# Designing an antibody against a phage winged helix protein

The target is an ArnR1-like winged helix-turn-helix domain-containing protein from a bacteriophage, possibly a single domain of it. The site spans its N-terminus, a helix, and neighboring strands and loops.

Target sequence: MNTIDRKFQIKLLKEMLKVYPHEYVNYPTSSTPISRELLSNLEDLVSRGFIEIRTHEGDEGRIDAIMTNITEEGRKFLATLSD

Starting antibody Fv: VH: QVQLQESGPGLVKPSETLSLTCTVSGGSISSGPAYWGWIRQPPGKGLEWIGSIVHTGRTFYNPSLKSRVTISVDTSKNQFSLKMNSMTAADTAVYYCARSGRRDEEDGKESYYPALDYWGQGTLVTVSS VL: QSALTQPPSVSGAPGQRVAISCTGSSAYIGADNYVHWYQQLPRTAPKLLIYGNSNRPSGVPDRFSGSQSGTSASLVITGLQPEDEADYFCQSSKILKAPKVFGTGTKVTVL

Predicted structure:
Amino acid sequence: MNTIDRKFQIKLLKEMLKVYPHEYVNYPTSSTPISRELLSNLEDLVSRGFIEIRTHEGDEGRIDAIMTNITEEGRKFLATLSD
Amino acid sequence: QVQLQESGPGLVKPSETLSLTCTVSGGSISSGPAYWGWIRQPPGKGLEWIGSIVHTGRTFYNPSLKSRVTISVDTSKNQFSLKMNSMTAADTAVYYCARSGRRDEEDGKESYYPALDYWGQGTLVTVSS
Amino acid sequence: QSALTQPPSVSGAPGQRVAISCTGSSAYIGADNYVHWYQQLPRTAPKLLIYGNSNRPSGVPDRFSGSQSGTSASLVITGLQPEDEADYFCQSSKILKAPKVFGTGTKVTVL
């Protein structure tokens, strides 16, 4: 599943803001694996300029950590949402 | 519909810098989130991704080429550009610009795929004396 | 050293079925990436043929189909036609990690 979900993206941006200016880290867990849905929504946020991103790959070349940082444009976007 | 067109010199001397521009029409570089990319193809050979840029200026490069490549964007002109330093005969190729970021809508939901859904016609760049 | 391997050529008579494989390691074909296919007619730019493993863009005939299993992907052309004679490239794209890795390419010849 690779659906772009704005509510999910806003939740992600808010979590990144809580740790700003430090990187927010996503680790896979047995209950929250890194999925195509997460990755597609993060890639959309990168393409909009709202986040910066880097990944770490494990021994098999699969992504095993995702580090994100919300940008000034991402913070401006959240500020427009009020409430 | 989005159209892309490469422009620049077809001949480059060894050790000089290639400079190409891609002009986008039928859509805006900043109107839909996308990755704007450069790909090359040596005559009779396969495709090699060079790098991509998003409208905010963030770049992504093929690690094997990164030391020689600069990609830039000018959203006011609706263009993005490639500079590649220290050209050699091995860099002779057709150079394409393309857009990555196909979006589909199904049942009111948007889906995203990192596919190259629009390509320019390509421009041959020859490196020779 | 291409990370994605395709047969150099395949051939078939008109009306026949041909299949093109695209094989790689789990680093390039697996659960965290997509395979896309491009058709390149002689002296033209590549055109998107299949995306996200199996989706067809509007205007691509349904005789073209794609699939992915394990570390392999496949493009199938049924009802082969003379205008299908072209080069075909697979491409792996890791989401978020923007290396666009292309397959070695396959020439399809219509006999």
């Amino acid at each position: 599943m690779n659906t772009i979900d704005r509510k999910f993206q806003i939740k992600l941006l808010k979590e990144m803001l809580k740790v700003y200016p430090h990187e927010y880290v996503n680790y896979p867990t047995s209950s929250t694996p890194i999925s195509r849905e997460l990755l597609s929504n993060l890639e959309d946020l990168v393409s909009r300029g709202f986040i910066e991103i880097r990944t770490h790959e494990g021994d098999e070349g699969r992504i095993d950590a995702i580090m994100t940082n919300i940008t000034e444009e991402g913070r401006k976007f959240l500020a427009t949402l009020s409430d | 519909q989005v159209q892309l067109q490469e422009s620049g010199p077809g001949l480059v001397k060894p050790s000089e810098t290639l400079s190409l521009t891609c002009t986008v029409s039928g859509g805006s570089i900043s109107s839909g989130p996308a990755y704007w990319g450069w790909i090359r193809q040596p005559p009779g050979k396969g495709l090699e991704w060079i790098g991509s840029i998003v409208h905010t200026g963030r770049t992504f490069y093929n690690p094997s080429l990164k030391s020689r490549v600069t990609i830039s964007v000018d959203t006011s002109k609706n263009q993005f550009s490639l500079k590649m330093n220290s050209m050699t005969a091995a860099d002779t190729a057709v150079y394409y610009c393309a857009r990555s970021g196909r979006r589909d809508e199904e049942d009111g939901k948007e889906s995203y795929y990192p596919a190259l859904d629009y390509w320019g016609q390509g421009t041959l760049v020859t490196v020779s004396s | 050293q291409s990370a994605l391997t395709q047969p150099p050529s395949v051939s078939g008579a008109p009306g026949q079925r041909v299949a093109i494989s695209c094989t790689g390691s789990s680093a390039y074909i697996g659960a965290d990436n997509y395979v896309h296919w491009y058709q390149q007619l002689p002296r033209t730019a590549p055109k998107l043929l299949i995306y996200g493993n199996s989706n067809r863009p509007s205007g691509v005939p349904d005789r073209f189909s794609g699939s992915q299993s394990g570390t392999s992907a496949s493009l199938v052309i049924t009802g082969l036609q003379p205008e299908d004679e072209a080069d075909y490239f697979c491409q792996s794209s890791k989401i978020l990690k923007a290396p666009k890795v292309f397959g070695t390419g396959t020439k399809v010849t219509v006999l």

Every structure and outcome here is computed, with nothing measured experimentally. Numbering is sequential along each chain. Antibody residues are marked VH or VL, and unmarked residues are the target's.

## 1. VH Tyr113→Leu

Q: This CDR-H3 tyrosine rests against the target's Asn2. What happens with leucine?

A: The calculation strongly disfavors it, and no reliable pose emerges. A flat ring may suit the asparagine's amide better than a branched chain does.

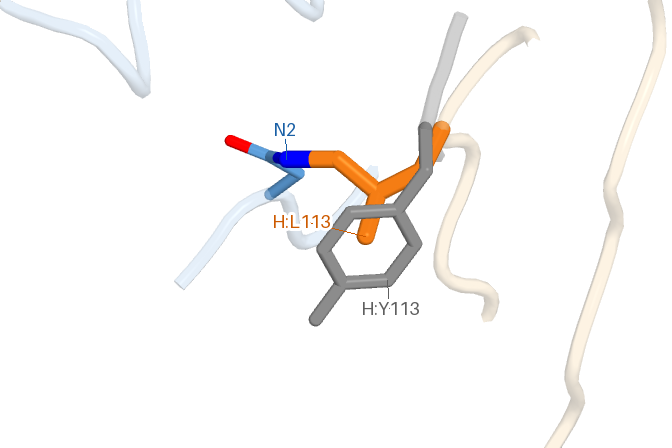
VH Tyr113→Leu beside Asn2, with the old side chain gray, the new one orange and the target blue. Here and below, any dashes link polar atoms that lie close in one sampled model; the text goes by what most predictions agree on, which may be fewer bonds.

## 2. VH Ser111→Asn

Q: This CDR-H3 serine grazes Asn2 and Thr3. Does a longer polar side chain matter?

A: Predicted binding is about the same, so serine stays. Asparagine hydrogen-bonds to Thr3's backbone and side chain, perhaps merely replacing bonds to water.

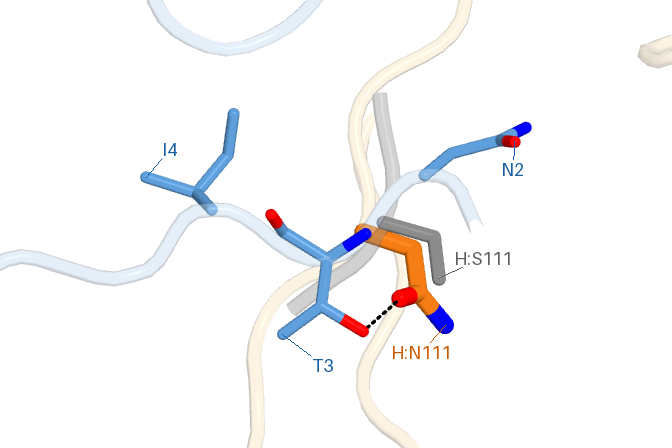
VH Ser111→Asn with Asn2, Thr3 and Ile4.

## 3. VH Tyr113→Gln

Q: How does glutamine fare where tyrosine meets Asn2?

A: The mutant is a much poorer predicted binder and cannot be placed confidently. Neither leucine nor glutamine substitutes, suggesting that the ring matters.

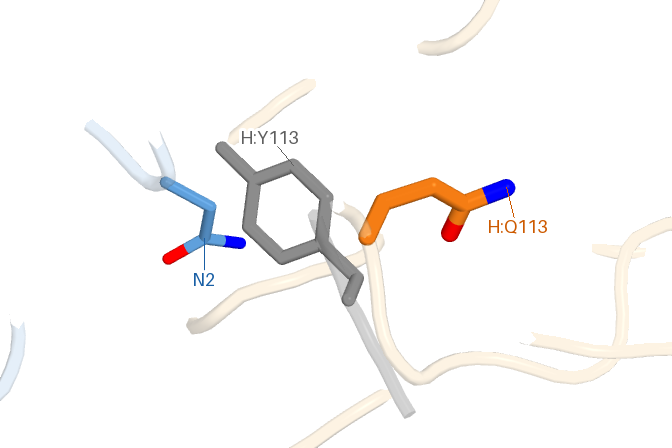
VH Tyr113→Gln beside Asn2.

## 4. VH Tyr112→Asn

Q: This CDR-H3 tyrosine lies against Ile4 and Glu43, hydrogen-bonding to Glu43 and, through its backbone, Asn2. What does asparagine do?

A: The modelled interaction gets weaker. The pose is uncertain, but asparagine is probably too short to span Ile4 and Glu43.

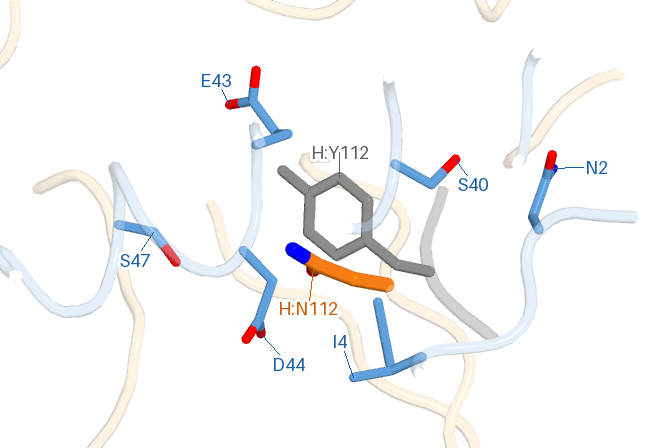
VH Tyr112→Asn with target residues including Asn2, Ile4 and Glu43.

## 5. VH Val54→Phe and VH Arg58→Asn

Q: In CDR-H2, valine touches Ser47, while arginine meets Glu52 and hydrogen-bonds to Ile53's backbone. What if both change?

A: The pair is heavily disfavored by the calculation, leaving no dependable pose. Crowding by phenylalanine or loss of arginine's reach could be responsible.

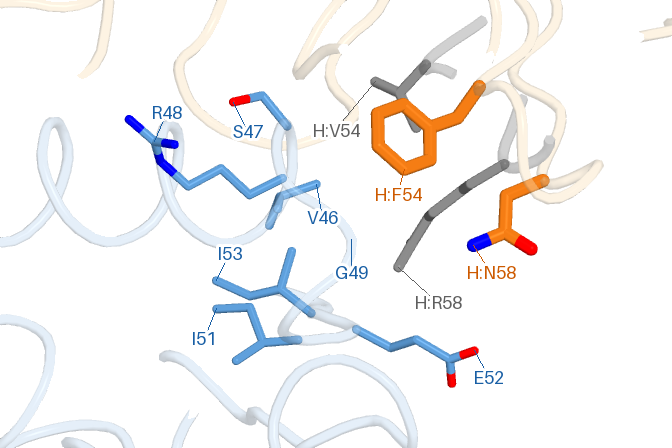
VH Val54→Phe and VH Arg58→Asn near Ser47, Glu52 and Ile53.

## 6. VH Lys109→Phe

Q: This CDR-H3 lysine leans on Thr3. How does an aromatic ring compare?

A: The modelled interaction becomes far weaker, with no trustworthy pose. That modest contact hardly explains this; charge or loop shape may matter.

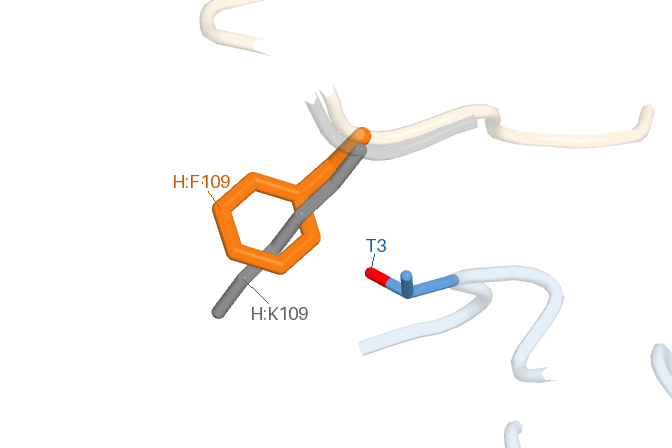
VH Lys109→Phe beside Thr3.

## 7. VL Leu96→Arg

Q: This CDR-L3 leucine nestles among Leu39, Leu42, Glu43, Ile53 and Ile66, its backbone hydrogen-bonding to Glu43. What does arginine bring?

A: It gives a poorer predicted binder. Arginine lies against Thr55 instead, and new contacts elsewhere suggest a shifted pose. The largely hydrophobic patch probably resists a buried charge.

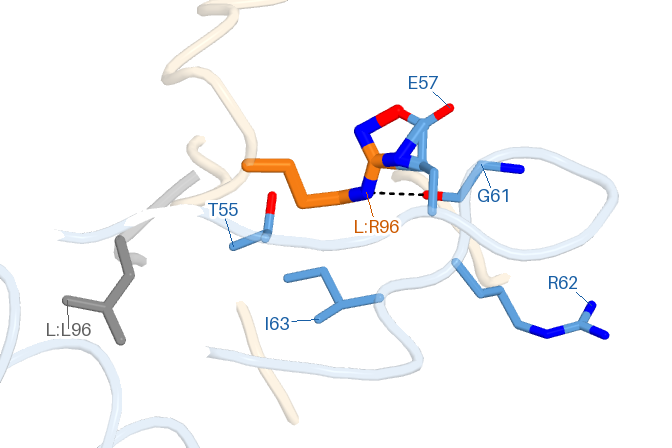
VL Leu96→Arg near Thr55, Glu57 and Arg62, with the old binder laid onto the new pose.

## 8. VL Ile95→Lys

Q: The neighboring isoleucine touches Leu39 and Glu43. How does lysine fare near that acid?

A: The calculation disfavors it sharply and yields no reliable pose. Covering Leu39 may matter more than pairing charges.

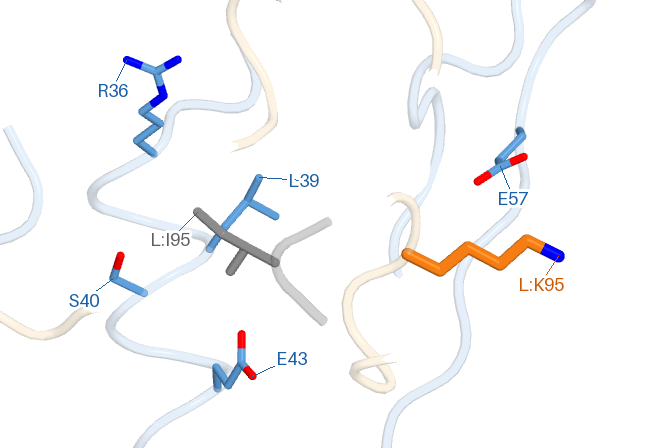
VL Ile95→Lys near Leu39 and Glu43, with the mutant laid onto the earlier pose.

## 9. VH Ala34→Gly

Q: This CDR-H1 alanine brushes Ser47. What does removing its methyl group do?

A: The prediction hardly moves, and alanine stays. Glycine brushes Ser47 too, so the methyl seems to contribute little.

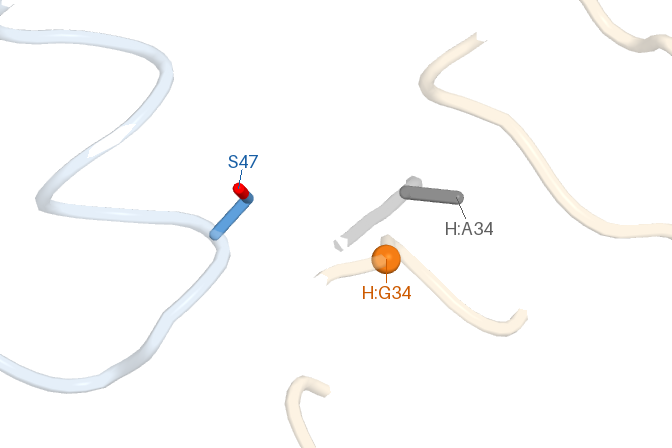
VH Ala34→Gly beside Ser47.

## 10. VH Tyr112→Val and VH Pro114→Asp

Q: The tyrosine contacts Asn2, Ile4 and Glu43, while the proline just reaches Glu43. What follows from replacing both?

A: The modelled interaction weakens, and the pose is unresolved. Losing the ring, freeing the loop or repelling Glu43 could each contribute.

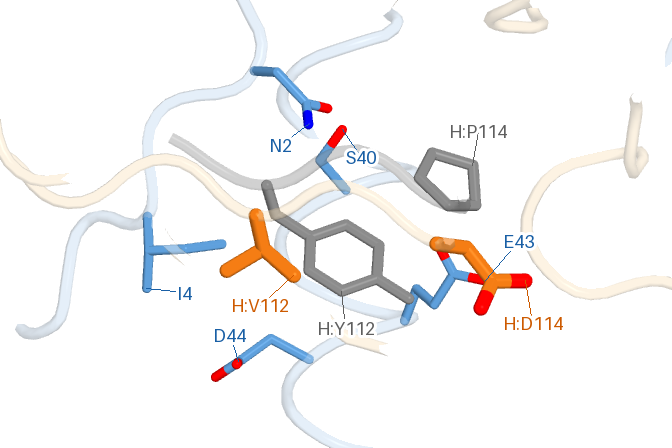
VH Tyr112→Val and VH Pro114→Asp near Ile4, Glu43 and Asp44.

## 11. VH Val54→Ile and VL Gly30→Asn

Q: The valine touches Ser47, and the CDR-L1 glycine's backbone hydrogen-bonds to Arg36. What if both grow?

A: The calculation favors this mutant, which becomes the best design so far. Isoleucine still meets Ser47, perhaps more snugly. Asparagine rests on Arg62, which gains a salt bridge to VL Asp32, while VL Leu96 loses its hydrogen bond to Glu43. Either replacement could be responsible.

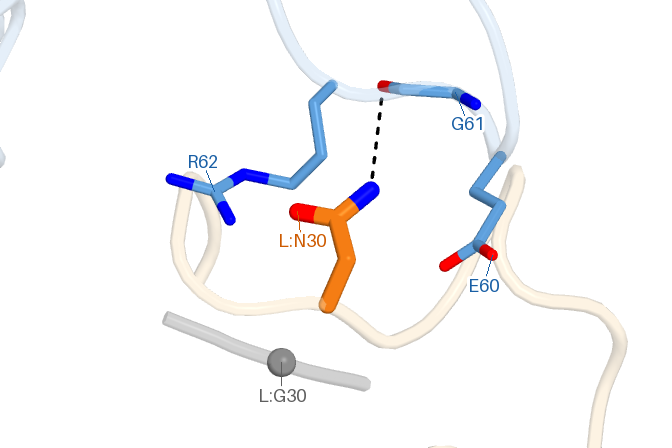
VL Gly30→Asn with Glu60, Gly61 and Arg62.

## 12. VH Tyr112→Lys

Q: This tyrosine now touches Ile4, Ser40 and Glu43, with backbone hydrogen bonds to Asn2. How does lysine compare?

A: The result is a poorer predicted binder. Lysine contacts Met1, Asn2 and Ser40, and VH Arg103 loses its bonds to Asp44 and Ser47. Again, bridging Ile4 and Glu43 appears important.

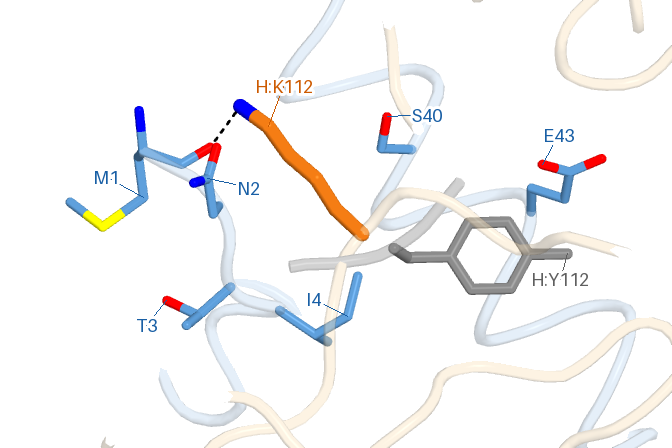
VH Tyr112→Lys near Met1, Asn2, Ser40 and Glu43.

## 13. VL Asn30→Gly

Q: This asparagine rests on Arg62. What if glycine returns?

A: The modelled interaction is essentially unchanged, and asparagine is retained. Glycine regains the Arg36 bond, while the salt bridge from VL Asp32 disappears. VH Ile54 therefore probably supplied the gain in mutant 11.

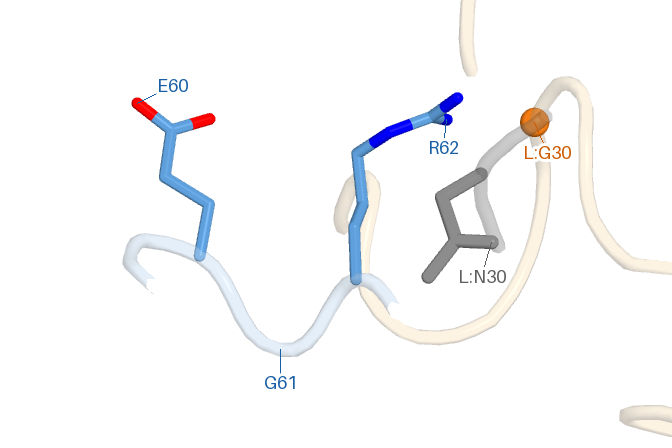
VL Asn30→Gly with Glu60, Gly61 and Arg62.

## 14. VH Arg58→Gln

Q: This arginine lies along Glu52. Does its charge matter?

A: The calculation shows no clear preference, so arginine remains. Glutamine also meets Glu52, though VL Asn30 leaves Arg62. The charge seems dispensable.

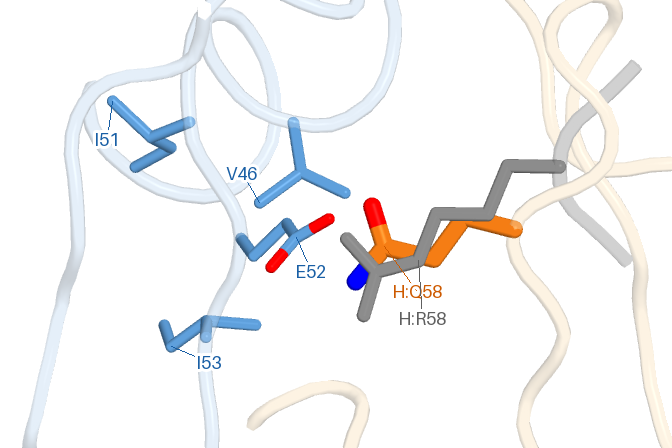
VH Arg58→Gln with Val46, Ile51, Glu52 and Ile53.

## 15. VL Ala98→Phe

Q: This CDR-L3 alanine has no consistent target contact. What does a large ring do?

A: It makes a better predicted binder and is carried forward. Phenylalanine makes no lasting target contact either, but VL Leu96 regains its Glu43 bond and VH Phe60 leaves Val46. The effect may be indirect, through loop shape.

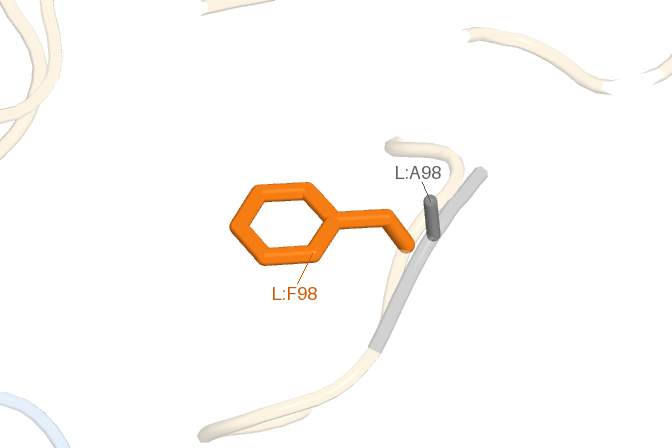
VL Ala98→Phe, with no target residue near enough to draw.

## 16. VH Tyr35→Ile and VH Arg103→Asn

Q: The CDR-H1 tyrosine covers Glu43, Val46 and Ser47 and hydrogen-bonds to Glu43's backbone. The CDR-H3 arginine pairs with Asp44 and hydrogen-bonds to Ser47, but sits near the like-charged Arg48. What if both shrink?

A: The modelled interaction gets much weaker. Isoleucine reaches only Ser47, asparagine scarcely meets Asp44, and VH Pro33 loses Ser47. Lost helix contacts probably outweigh any relief of repulsion, though the replacements cannot be judged separately.

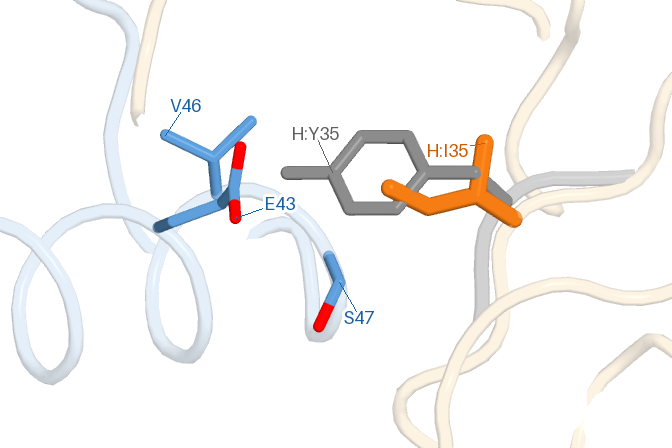
VH Tyr35→Ile with Glu43, Val46 and Ser47.

## 17. VL Asp32→Gln

Q: This CDR-L1 aspartate touches Leu39, forms a salt bridge with Arg62 and hydrogen-bonds to Ile63's backbone. How does a neutral amide fare?

A: The modelled interaction gets stronger, and glutamine is kept. It hydrogen-bonds to the backbones of Ile34 and Ile63 and lies against Leu39, Arg62 and Ile63. Elsewhere, VH Phe60 regains Val46 and VL Lys97 loses its Glu57 salt bridge. A longer side chain that both donates and accepts hydrogen bonds plausibly suits this exposed backbone.

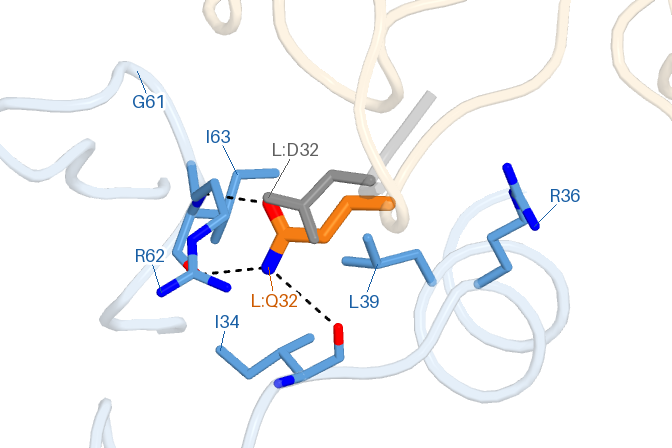
VL Asp32→Gln near Ile34, Leu39, Arg62 and Ile63.

## 18. VH Ala34→Leu and VH Ser111→Thr

Q: The alanine skims Ser47, and the serine skims Asn2, Thr3 and Ile4. What does added bulk do?

A: The calculation disfavors the pair. Leucine still only skims Ser47, while threonine settles against Met1 and Asn2. These contacts do not explain the loss.

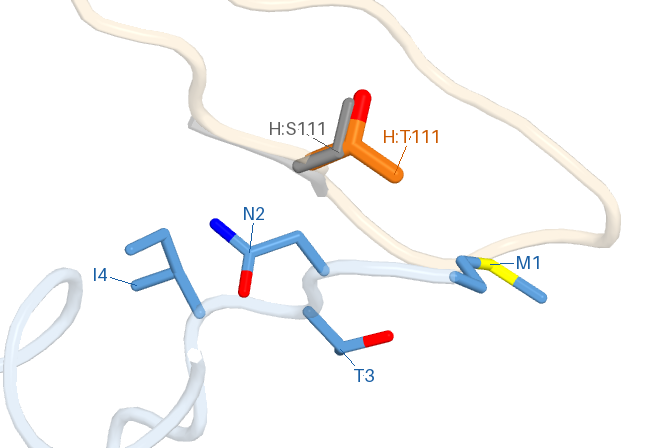
VH Ser111→Thr with Met1, Asn2, Thr3 and Ile4.

## What this target wants

The best design overall is mutant 17, a far better predicted binder than the start. It carries VH Val54→Ile, VL Gly30→Asn, VL Asp32→Gln and VL Ala98→Phe.

Final sequence: VH: QVQLQESGPGLVKPSETLSLTCTVSGGSISSGPAYWGWIRQPPGKGLEWIGSIIHTGRTFYNPSLKSRVTISVDTSKNQFSLKMNSMTAADTAVYYCARSGRRDEEDGKESYYPALDYWGQGTLVTVSS VL: QSALTQPPSVSGAPGQRVAISCTGSSAYINAQNYVHWYQQLPRTAPKLLIYGNSNRPSGVPDRFSGSQSGTSASLVITGLQPEDEADYFCQSSKILKFPKVFGTGTKVTVL

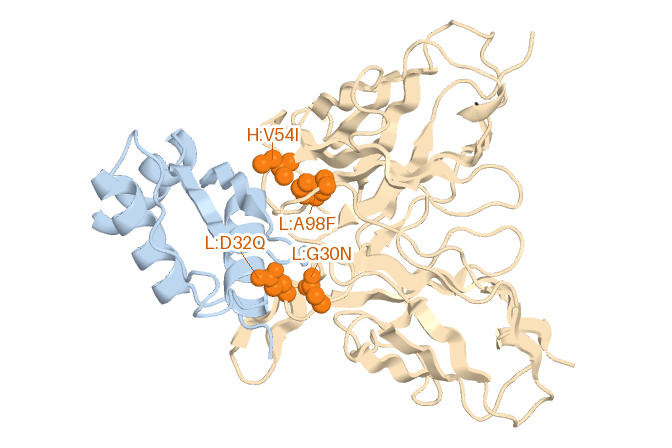
The final complex, with the target pale blue, the binder pale orange and side chains that differ from the start as orange spheres.

At the target's N-terminus, the predictions favor keeping the aromatic VH Tyr112 and VH Tyr113, along with VH Lys109. Around Leu39 and Ile53, they favor the hydrophobic VL Ile95 and VL Leu96. Along the helix from Glu43 to Ser47, they favor the ring of VH Tyr35 and the charge of VH Arg103, tested only together.

The computed gains point to a backbone-binding amide at VL 32, a ring at VL 98 and probably a slightly larger branched side chain at VH 54. VL 30 and VH 58 tolerate some change. The predictions argue against removing the CDR-H3 tyrosine rings or putting positive charges at VL 95 and VL 96, even with Glu43 nearby.